The surface this antibody covers is mostly helix, with a stretch of strand and loop at one edge. It offers exposed leucines, a tryptophan and a tyrosine among many polar and charged side chains. It belongs to a VapC family toxin from a type II toxin-antitoxin system of Gracilinema caldarium.

Here is the target: MIIVLDASAGIEIGLGRENSQRYRETLEKATKIITSDLYKAEVTNVLWKYVKEKLLNKDEALQRLQYCLNLIDEFIDIADNNYESLIESIR

And here is the starting antibody Fv: VH: QVQLQQSGAELVKPGASVKLSCTPSGFSSKRVKIQWVKQRPEQGLEWIGRINISNGNTKYDPKFQGKATITADTSSNTAYLQLSSLTSEDTAVYYCASADPLQYTGPALDYWGQGTTVTVSS VL: DIEMTQSPSSLGVSVGEKVTMSCKSSQNLNYGDFDVAYVAWYQQKPGQSPKLLIYWAFLRASGVPDRFTGTGSGTDFTLTISSVKAEDLAVYYCQQKQNDSLTFGAGTKLELK

A model of the two together, with the target as the first chain:
């Protein structure tokens, strides 16, 4: 099973939020976890917003970022038309 | 305690193949990604590729496609590096390295195996 | 492909000296809108496995002395040793990670004058 993991789900897992365990259980069933090449920037921006709001310090945000990035097996170039076709074929 | 245990030294003939192993232990997740790194005598570090042991997903540096094959056995929790058509250029130490993907405080690649020396000689 | 260029290739130093070594990437390594880049520095002594010193460009790994400082973002990264000790004589490698691919620099060898 190939799973598409977006930034919001990655953040839910990376911050240990309420749904984190359910998402992790689903990810353990995957043969491959993919996302767009925008995932890294989107997750980074959310975590640094938490730093600016003083909900995380910089060290914590970087550690959470590393965790979010480690969830992904493959980043797909969003400018590549194959990404949209791949996502439609999985759904 | 997190560890990466590598297989022992190999002395092999040109043209042969060799298969090296790396067994992680003490990690908090079965989604451990094992990186393979080559270091020739008196040379720098070259990334070969990596594997996620739990699902077998791999990625290679293009320079090693056709030379290296990375596999895993989930039942033994072991990653393998196979090198084919060996030449003197393959004489090197081969490291496996990793980080725990579920530890918030773990830095990337802070766990390294001891290295496996492969010597290709006639 | 992202290339990591280290300079100098070797550096002669005296104990107690401040040293600085450079690592430059062929591409901007920042993630998102902030100066956040995944660059790591490793120390390798003869006959030993590499040891992680710095990750995320500036964070020290556990047990790394505070005389080691990483700085930089974008394309330019620096490792500084504020006061070299004899035990710091090693080869130092920078490393980037983008799209789950790794690239090491060629290394900077630190040796006694």
């Amino acid at each position: 099973m190939i799973i598409v993991l977006d930034a919001s789900a990655g953040i839910e897992i990376g911050l240990g939020r309420e749904n984190s365990q359910r998402y992790r259980e689903t990810l353990e069933k995957a043969t491959k976890i993919i996302t767009s090449d925008l995932y890294k920037a989107e997750v980074t921006n959310v975590l640094w917003k938490y730093v600016k709001e003083k909900l995380l310090n910089k060290d914590e945000a970087l550690q959470r970022l590393q965790y979010c990035l480690n969830l992904i097996d493959e980043f797909i170039d969003i400018a590549d038309n194959n990404y949209e076709s791949l996502i439609e074929s999985i759904r | 305690q997190v560890q990466l245990q590598q297989s022992g030294a190999e002395l092999v003939k040109p043209g042969a193949s060799v298969k090296l192993s790396c067994t992680p232990s003490g990690f908090s997740s079965k989604r451990v990604k094992i990186q393979w790194v080559k270091q020739r005598p008196e040379q720098g570090l070259e990334w070969i590729g990596r594997i996620n042991i739990s699902n077998g997903n791999t990625k290679y540096d293009p320079k090693f496609q056709g030379k290296a094959t990375i596999t895993a056995d989930t039942s033994s929790n072991t990653a393998y590096l196979q090198l084919s058509s060996l030449t003197s250029e393959d004489t090197a130490v081969y490291y496996c390295a990793s980080a725990d993907p579920l530890q918030y405080t773990g830095p990337a690649l802070d766990y390294w195996g001891q290295g496996t020396t492969v010597t290709v000689s006639s | 492909d992202i290339e990591m260029t280290q300079s100098p290739s070797s550096l002669g130093v005296s104990v107690g000296e401040k040293v600085t070594m450079s690592c430059k990437s062929s591409q901007n390594l920042n993630y998102g809108d902030f100066d956040v880049a995944y660059v790591a520095w490793y120390q390798q002594k003869p006959g030993q496995s590499p040891k992680l010193l710095i990750y995320w460009a500036f964070l020290r790994a556990s047990g790394v002395p505070d005389r080691f400082t990483g700085t930089g973002s974008g394309t330019d990264f620096t490792l500084t040793i504020s006061s070299v000790k004899a035990e710091d004589l090693a080869v130092y490698y920078c490393q980037q990670k983008q799209n789950d691919s790794l690239t090491f620099g060629a290394g900077t060898k630190l040796e006694l004058k």

None of these antibodies has been made or assayed, so every structure and outcome is computed. Binder residues carry HC or LC, for heavy or light chain, and unlabelled residues are the target's. Numbering is sequential along each chain.

We begin with HC Arg50His + LC Phe34Leu, which is predicted to boost binding. The histidine gives up the arginine's hydrogen bond to the Asp73 backbone. The leucine stays against Trp48, trading Asn45 and Lys52 for Thr44, so a smaller hydrophobic group seems sufficient there. Elsewhere, HC Ser29 gains a hydrogen bond to Glu28. We cannot divide the credit, and both substitutions carry forward.

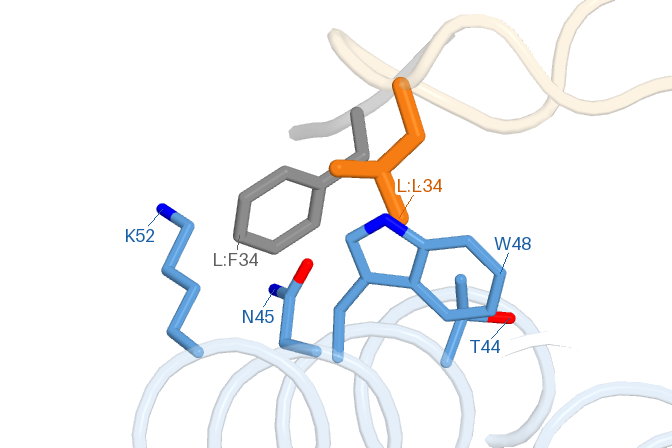
LC Phe34Leu beside Thr44, Asn45, Trp48 and Lys52, with the old side chain gray, the new one orange and target residues blue. Here and below, any dashes link polar atoms that lie close in one sampled model; only those that persist from model to model count as bonds in the text.

Next, HC Pro101Ala + LC Leu34Arg comes out behind the best design so far in the prediction. The proline rests against Asn70, which alanine hardly reaches. Arginine still lies against Thr44 and Trp48, but brings a charge to a contact that leucine makes without one. Either change could be the cost.

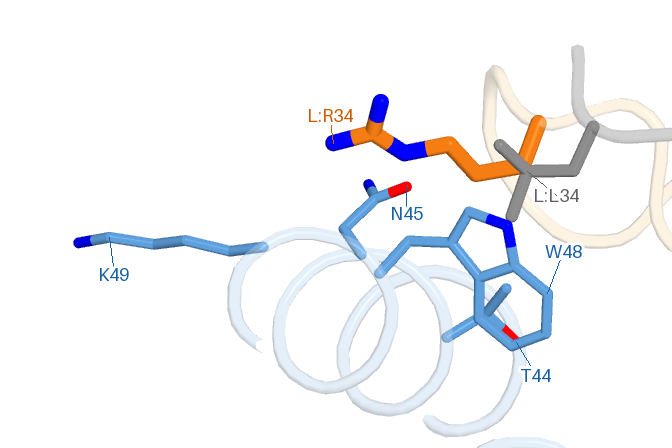
LC Leu34Arg with Thr44, Asn45, Trp48 and Lys49.

HC Ser29Val, on its own, is computed to be strongly unfavorable. Valine lacks the hydroxyl that bonds to Glu28, and its branching may disturb the first heavy-chain loop. That remains a guess, because this variant cannot be placed reliably on the target.

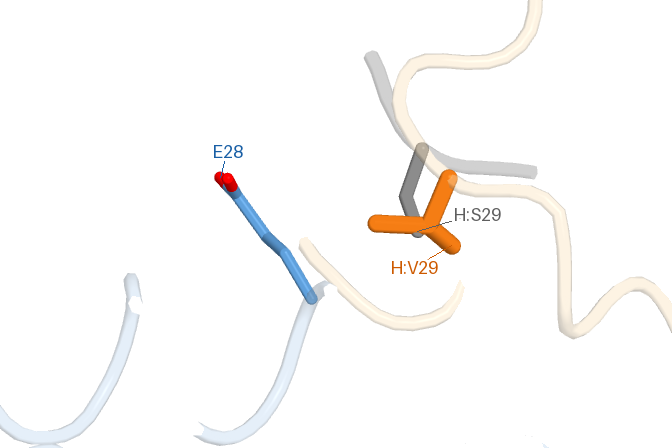
HC Ser29Val near Glu28.

Now take LC Trp56Val + LC Phe58Tyr, predicted to diminish binding sharply. The tryptophan covers Leu62, Leu65, Gln66 and Leu69 and makes hydrogen bonds too, while the phenylalanine lies over Lys58 and Leu62. The variant's position is uncertain, but stripping a broad ring from that leucine patch is a plausible cause.

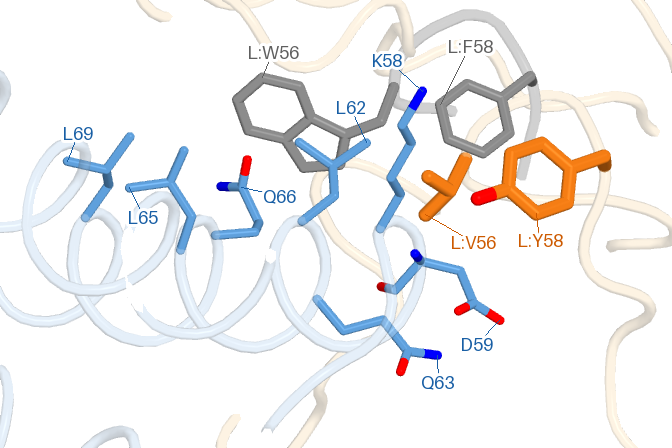
LC Trp56Val + LC Phe58Tyr facing Lys58, Leu62, Leu65, Gln66 and Leu69.

In the third heavy-chain loop, HC Thr105Pro comes out far ahead in the prediction. Threonine has no lasting contact and proline only grazes Gln63, so direct contact explains little. Proline restricts the backbone and may hold the loop in a useful shape. Farther away, HC Arg31 and HC Ser54 gain hydrogen bonds to the backbones of Leu71 and Thr31, respectively, while HC Ser29 releases Glu28. The proline stays.

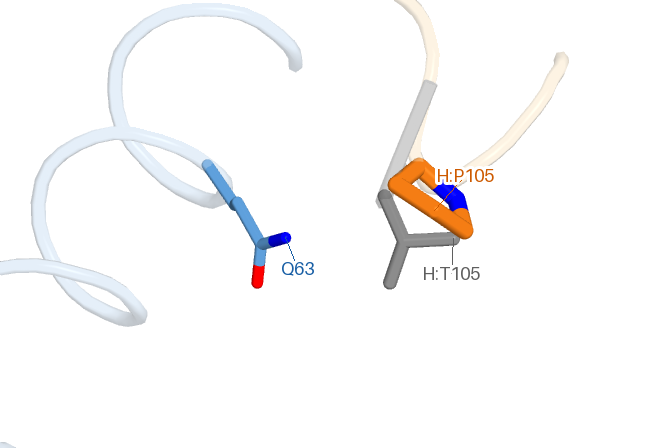
HC Thr105Pro next to Gln63.

In the same loop, HC Leu102Gly + HC Gln103Glu is computed to be unfavorable. The leucine touches Glu28 and bonds through its backbone to Arg24, whereas glycine merely brushes Tyr67. Glutamine and glutamate both make only faint contact with Tyr67. Lost contact and a looser loop may each contribute.

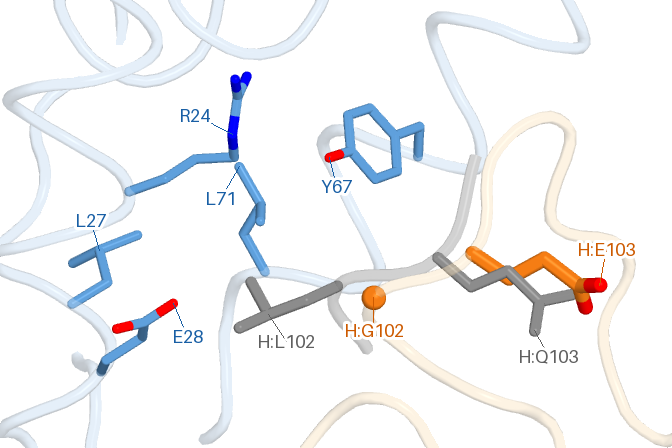
HC Leu102Gly + HC Gln103Glu among Arg24, Leu27, Glu28, Tyr67 and Leu71.

With HC Asn52Asp + LC Tyr38Lys, binding is predicted to diminish. The asparagine hydrogen-bonds to Asp73, and aspartate instead puts one negative charge beside another, so repulsion is a likely reason. The light-chain position has little contact with either side chain, though its share is not isolated.

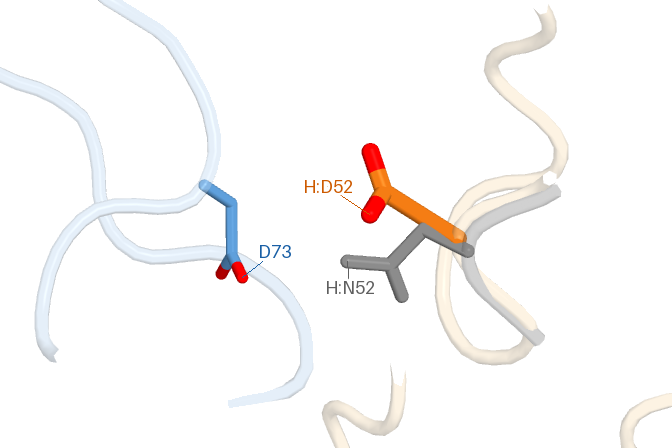
HC Asn52Asp beside Asp73.

The step HC Asn57Gly + HC Pro105Val lands far behind in the prediction. Directly, it removes only glancing contacts, the asparagine's with Lys32 and Glu74 and the proline's with Gln63. But the backbone hydrogen bonds from HC Leu102 to Arg24 and from HC Gly106 to Asn70 also vanish, which fits the idea that proline organizes this loop.

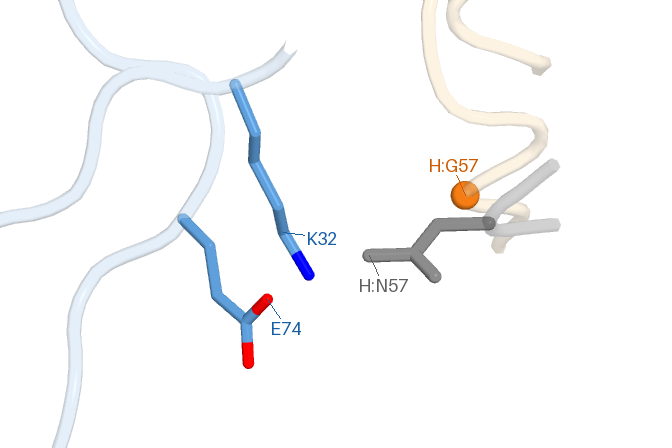
HC Asn57Gly with Lys32 and Glu74.

What about HC Arg31Phe alone? It is computed to be unfavorable. Arginine lies along Ala30, Thr31 and Ile33, bonds to the Leu71 backbone and forms a salt bridge with Asp73. Phenylalanine keeps only Ile33. Other binder residues pick up contacts with Asp73, apparently without making up the difference.

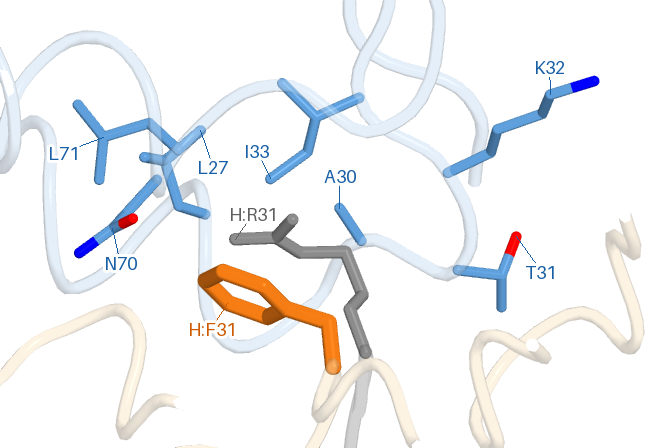
HC Arg31Phe among Ala30, Thr31, Ile33 and Leu71.

HC Arg31Ile + HC Tyr104Leu is predicted to diminish binding greatly. Isoleucine cannot supply the arginine's polar interactions. Leucine replaces a tyrosine that nestles against Gln63, Arg64 and Tyr67 and hydrogen-bonds to Arg64. No dependable model of this complex emerges, so we can reason only from what is removed.

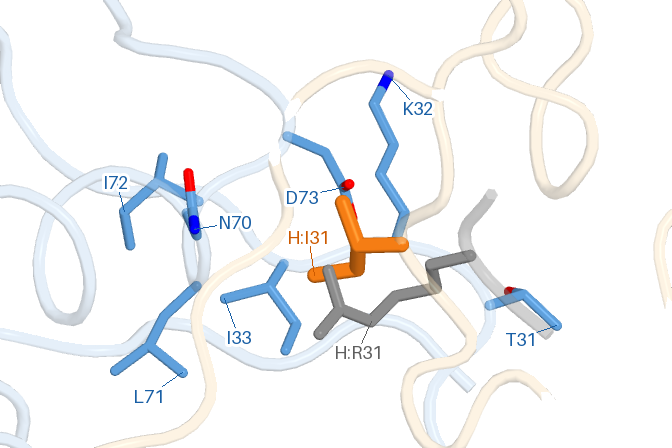
HC Arg31Ile, laid onto the earlier design's pose, near Ile33, Leu71 and Asp73.

Then comes HC Asn57Glu + LC Gly32Leu, computed to be favorable. Glutamate turns a faint contact with Lys32 into a salt bridge, although it also sits near the negative Glu74. Leucine reaches Thr44 where glycine has no stable contact. LC Leu34 lets go of that threonine, and LC Tyr31 gains a hydrogen bond to it. Either substitution may help, and both join the best design so far.

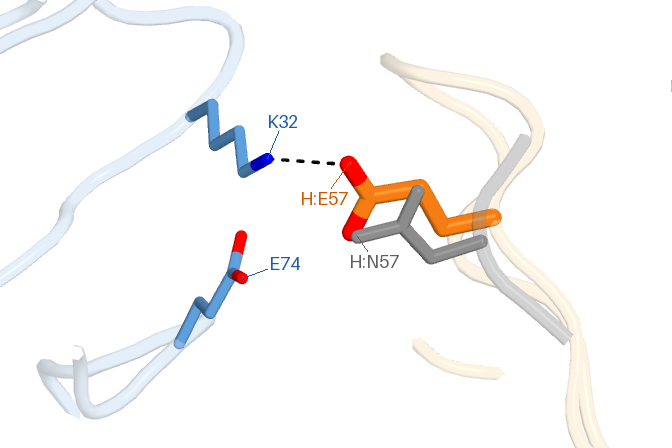
HC Asn57Glu beside Lys32 and Glu74.

HC Asn52Val + LC Leu59Tyr comes out well behind in the prediction, by a large margin. Valine cannot make the asparagine's hydrogen bond to Asp73. Tyrosine exchanges the leucine's fit against Asp59 and Leu62 for contact with Gln63 and a bond to the Asp59 backbone. HC Pro101 and HC Gly106 both lose their hold on Asn70, suggesting a wider shift in how the antibody sits.

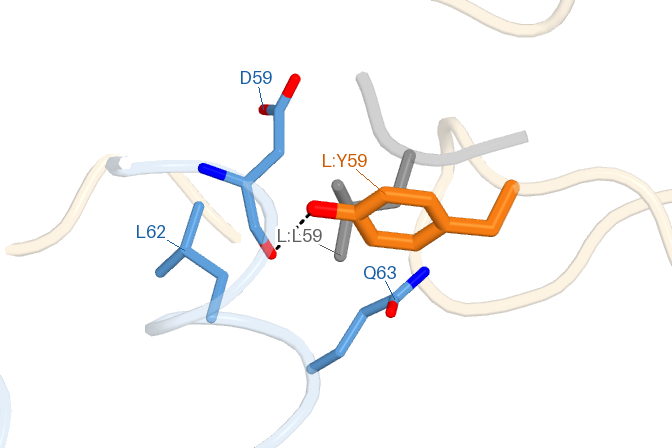
LC Leu59Tyr with Asp59, Leu62 and Gln63.

For HC Arg31Tyr + LC Asp35Glu, the computed effect is unfavorable. Tyrosine leans on Ile33 and Asp73 but has neither the salt bridge nor the bond to Leu71. Both light-chain acids scarcely reach Lys58. Given the phenylalanine result, losing arginine is the likelier cause.

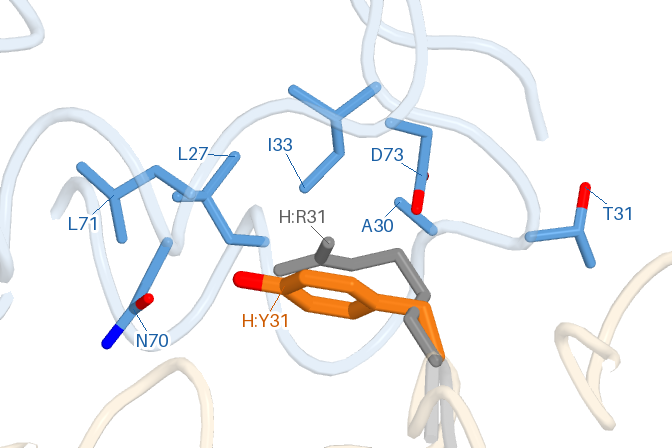
HC Arg31Tyr near Ile33, Leu71 and Asp73.

HC Gly106Met + LC Leu34Val is predicted to diminish binding steeply. Methionine touches Asn70, but the glycine's backbone hydrogen bond to it is gone. Valine, like leucine, stays against Trp48. Perhaps the heavy-chain loop cannot take a side chain here and keep its backbone in place, though the pairing leaves that open.

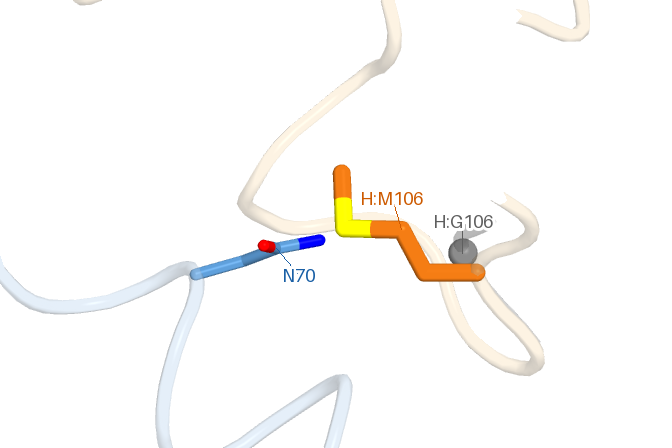
HC Gly106Met beside Asn70.

On the light chain, LC Leu32Ile + LC Trp56Val is computed to be highly unfavorable. Isoleucine only skims Thr44, where leucine sits snugly. Valine still meets Gln66 but loses the tryptophan's hydrogen bond to it, along with Leu62 and Leu65. Both steps that remove this tryptophan fare very poorly, which points to the large ring, although neither tests it alone.

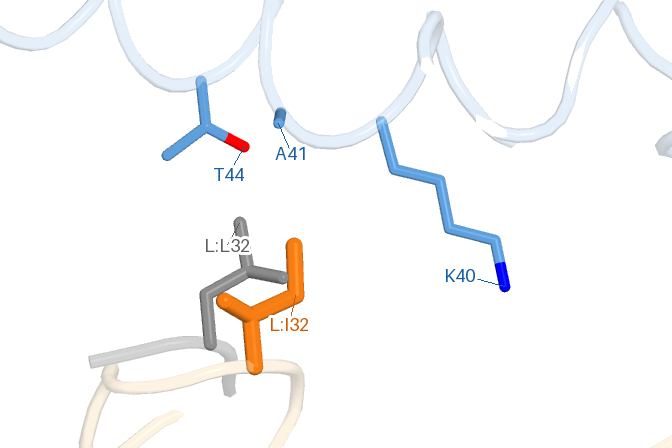
LC Leu32Ile with Lys40, Ala41 and Thr44.

Two charge-preserving substitutions, HC Lys33Arg + HC Asp110Glu, come out ahead in the prediction. Neither original residue holds the target. The arginine just reaches Asp73, and the glutamate remains out of steady contact. HC Pro105 settles against Gln63, while HC Asn52 loses its bond to Asp73. These contacts do not clearly explain the gain. Both substitutions are kept.

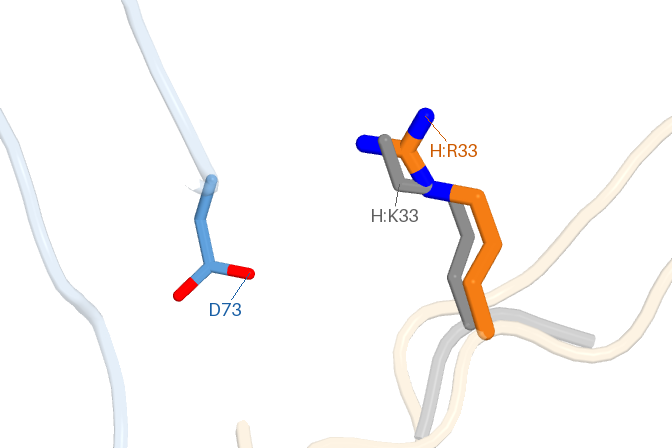
HC Lys33Arg near Asp73.

HC Pro105Gly + LC Tyr38Leu is predicted to diminish binding. By now the proline rests on Gln63 and bonds through its backbone to Asn70, whereas glycine only brushes Gln66 and Asn70. HC Pro101 slips off Asn70 and HC Tyr104 loses its bond to Arg64, again consistent with a slackened loop. The light-chain position stays marginal to Gln66.

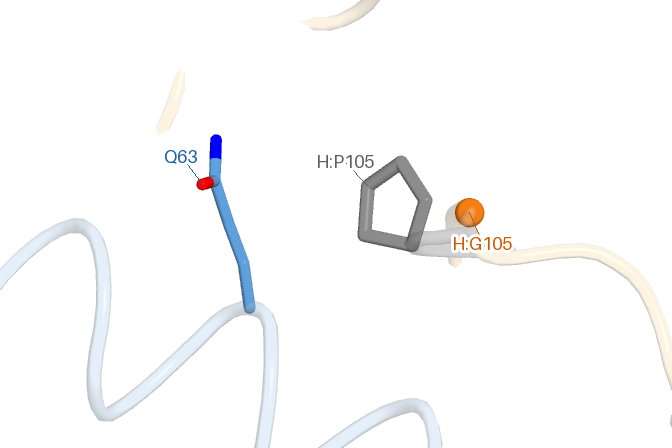
HC Pro105Gly next to Gln63.

With HC Ser54Arg + LC Tyr38Lys, the prediction comes out about level. Arginine swaps the serine's hydrogen bond to the Thr31 backbone for bonds to the backbones of Glu28 and Ala30, and lysine trades a slight touch on Gln66 for one on Leu69. Gains and losses may simply cancel, and neither substitution is kept.

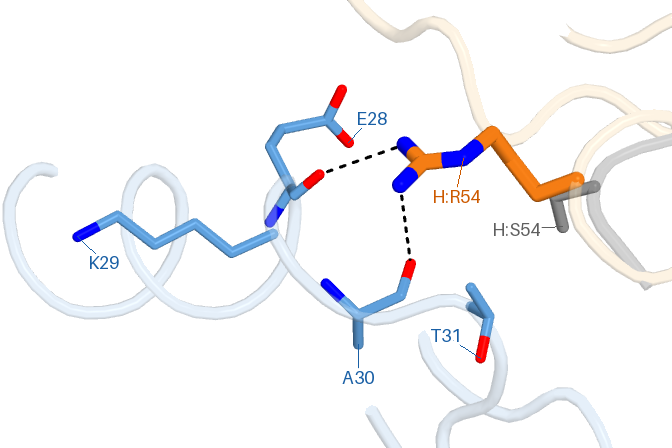
HC Ser54Arg along Glu28, Lys29, Ala30 and Thr31.

The best design overall therefore carries HC Lys33Arg + HC Arg50His + HC Asn57Glu + HC Thr105Pro + HC Asp110Glu + LC Gly32Leu + LC Phe34Leu. It comes out far ahead of the start in the prediction, and its interface is modelled with confidence.

Its sequence is: VH: QVQLQQSGAELVKPGASVKLSCTPSGFSSKRVRIQWVKQRPEQGLEWIGHINISNGETKYDPKFQGKATITADTSSNTAYLQLSSLTSEDTAVYYCASADPLQYPGPALEYWGQGTTVTVSS VL: DIEMTQSPSSLGVSVGEKVTMSCKSSQNLNYLDLDVAYVAWYQQKPGQSPKLLIYWAFLRASGVPDRFTGTGSGTDFTLTISSVKAEDLAVYYCQQKQNDSLTFGAGTKLELK

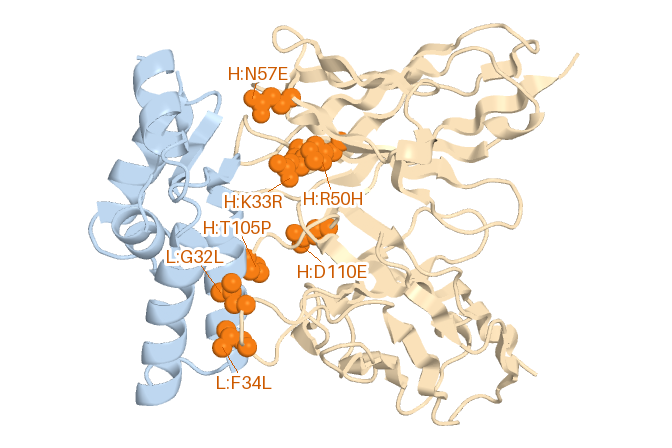
The whole final complex, with the target pale blue, the binder pale orange and the side chains that differ from the start as orange spheres.

So what does this target want? At its strand and loop edge, the predictions favor complementary charges and hydrogen bonds: HC Arg31 for Asp73 and the Leu71 backbone, and probably HC Glu57 for Lys32. Around Gln63, Tyr67 and Asn70, they favor a loop with proline at HC 105, the one gain traced to a single substitution, flanked by aromatic HC Tyr104 and tiny HC Gly106. From the light chain they favor hydrophobic cover, with leucines at LC 32 and LC 34 for Thr44 and Trp48, and LC Trp56, LC Phe58 and LC Leu59 around Leu62.

The predictions argue against valine at HC 29 and against trading HC Arg31 for a hydrophobic or aromatic residue. With less certainty, because these substitutions come in pairs, they also discourage an acid or valine at HC 52, replacing the prolines or HC Gly106 in the third heavy-chain loop, and shrinking the tryptophan that covers the target's leucines.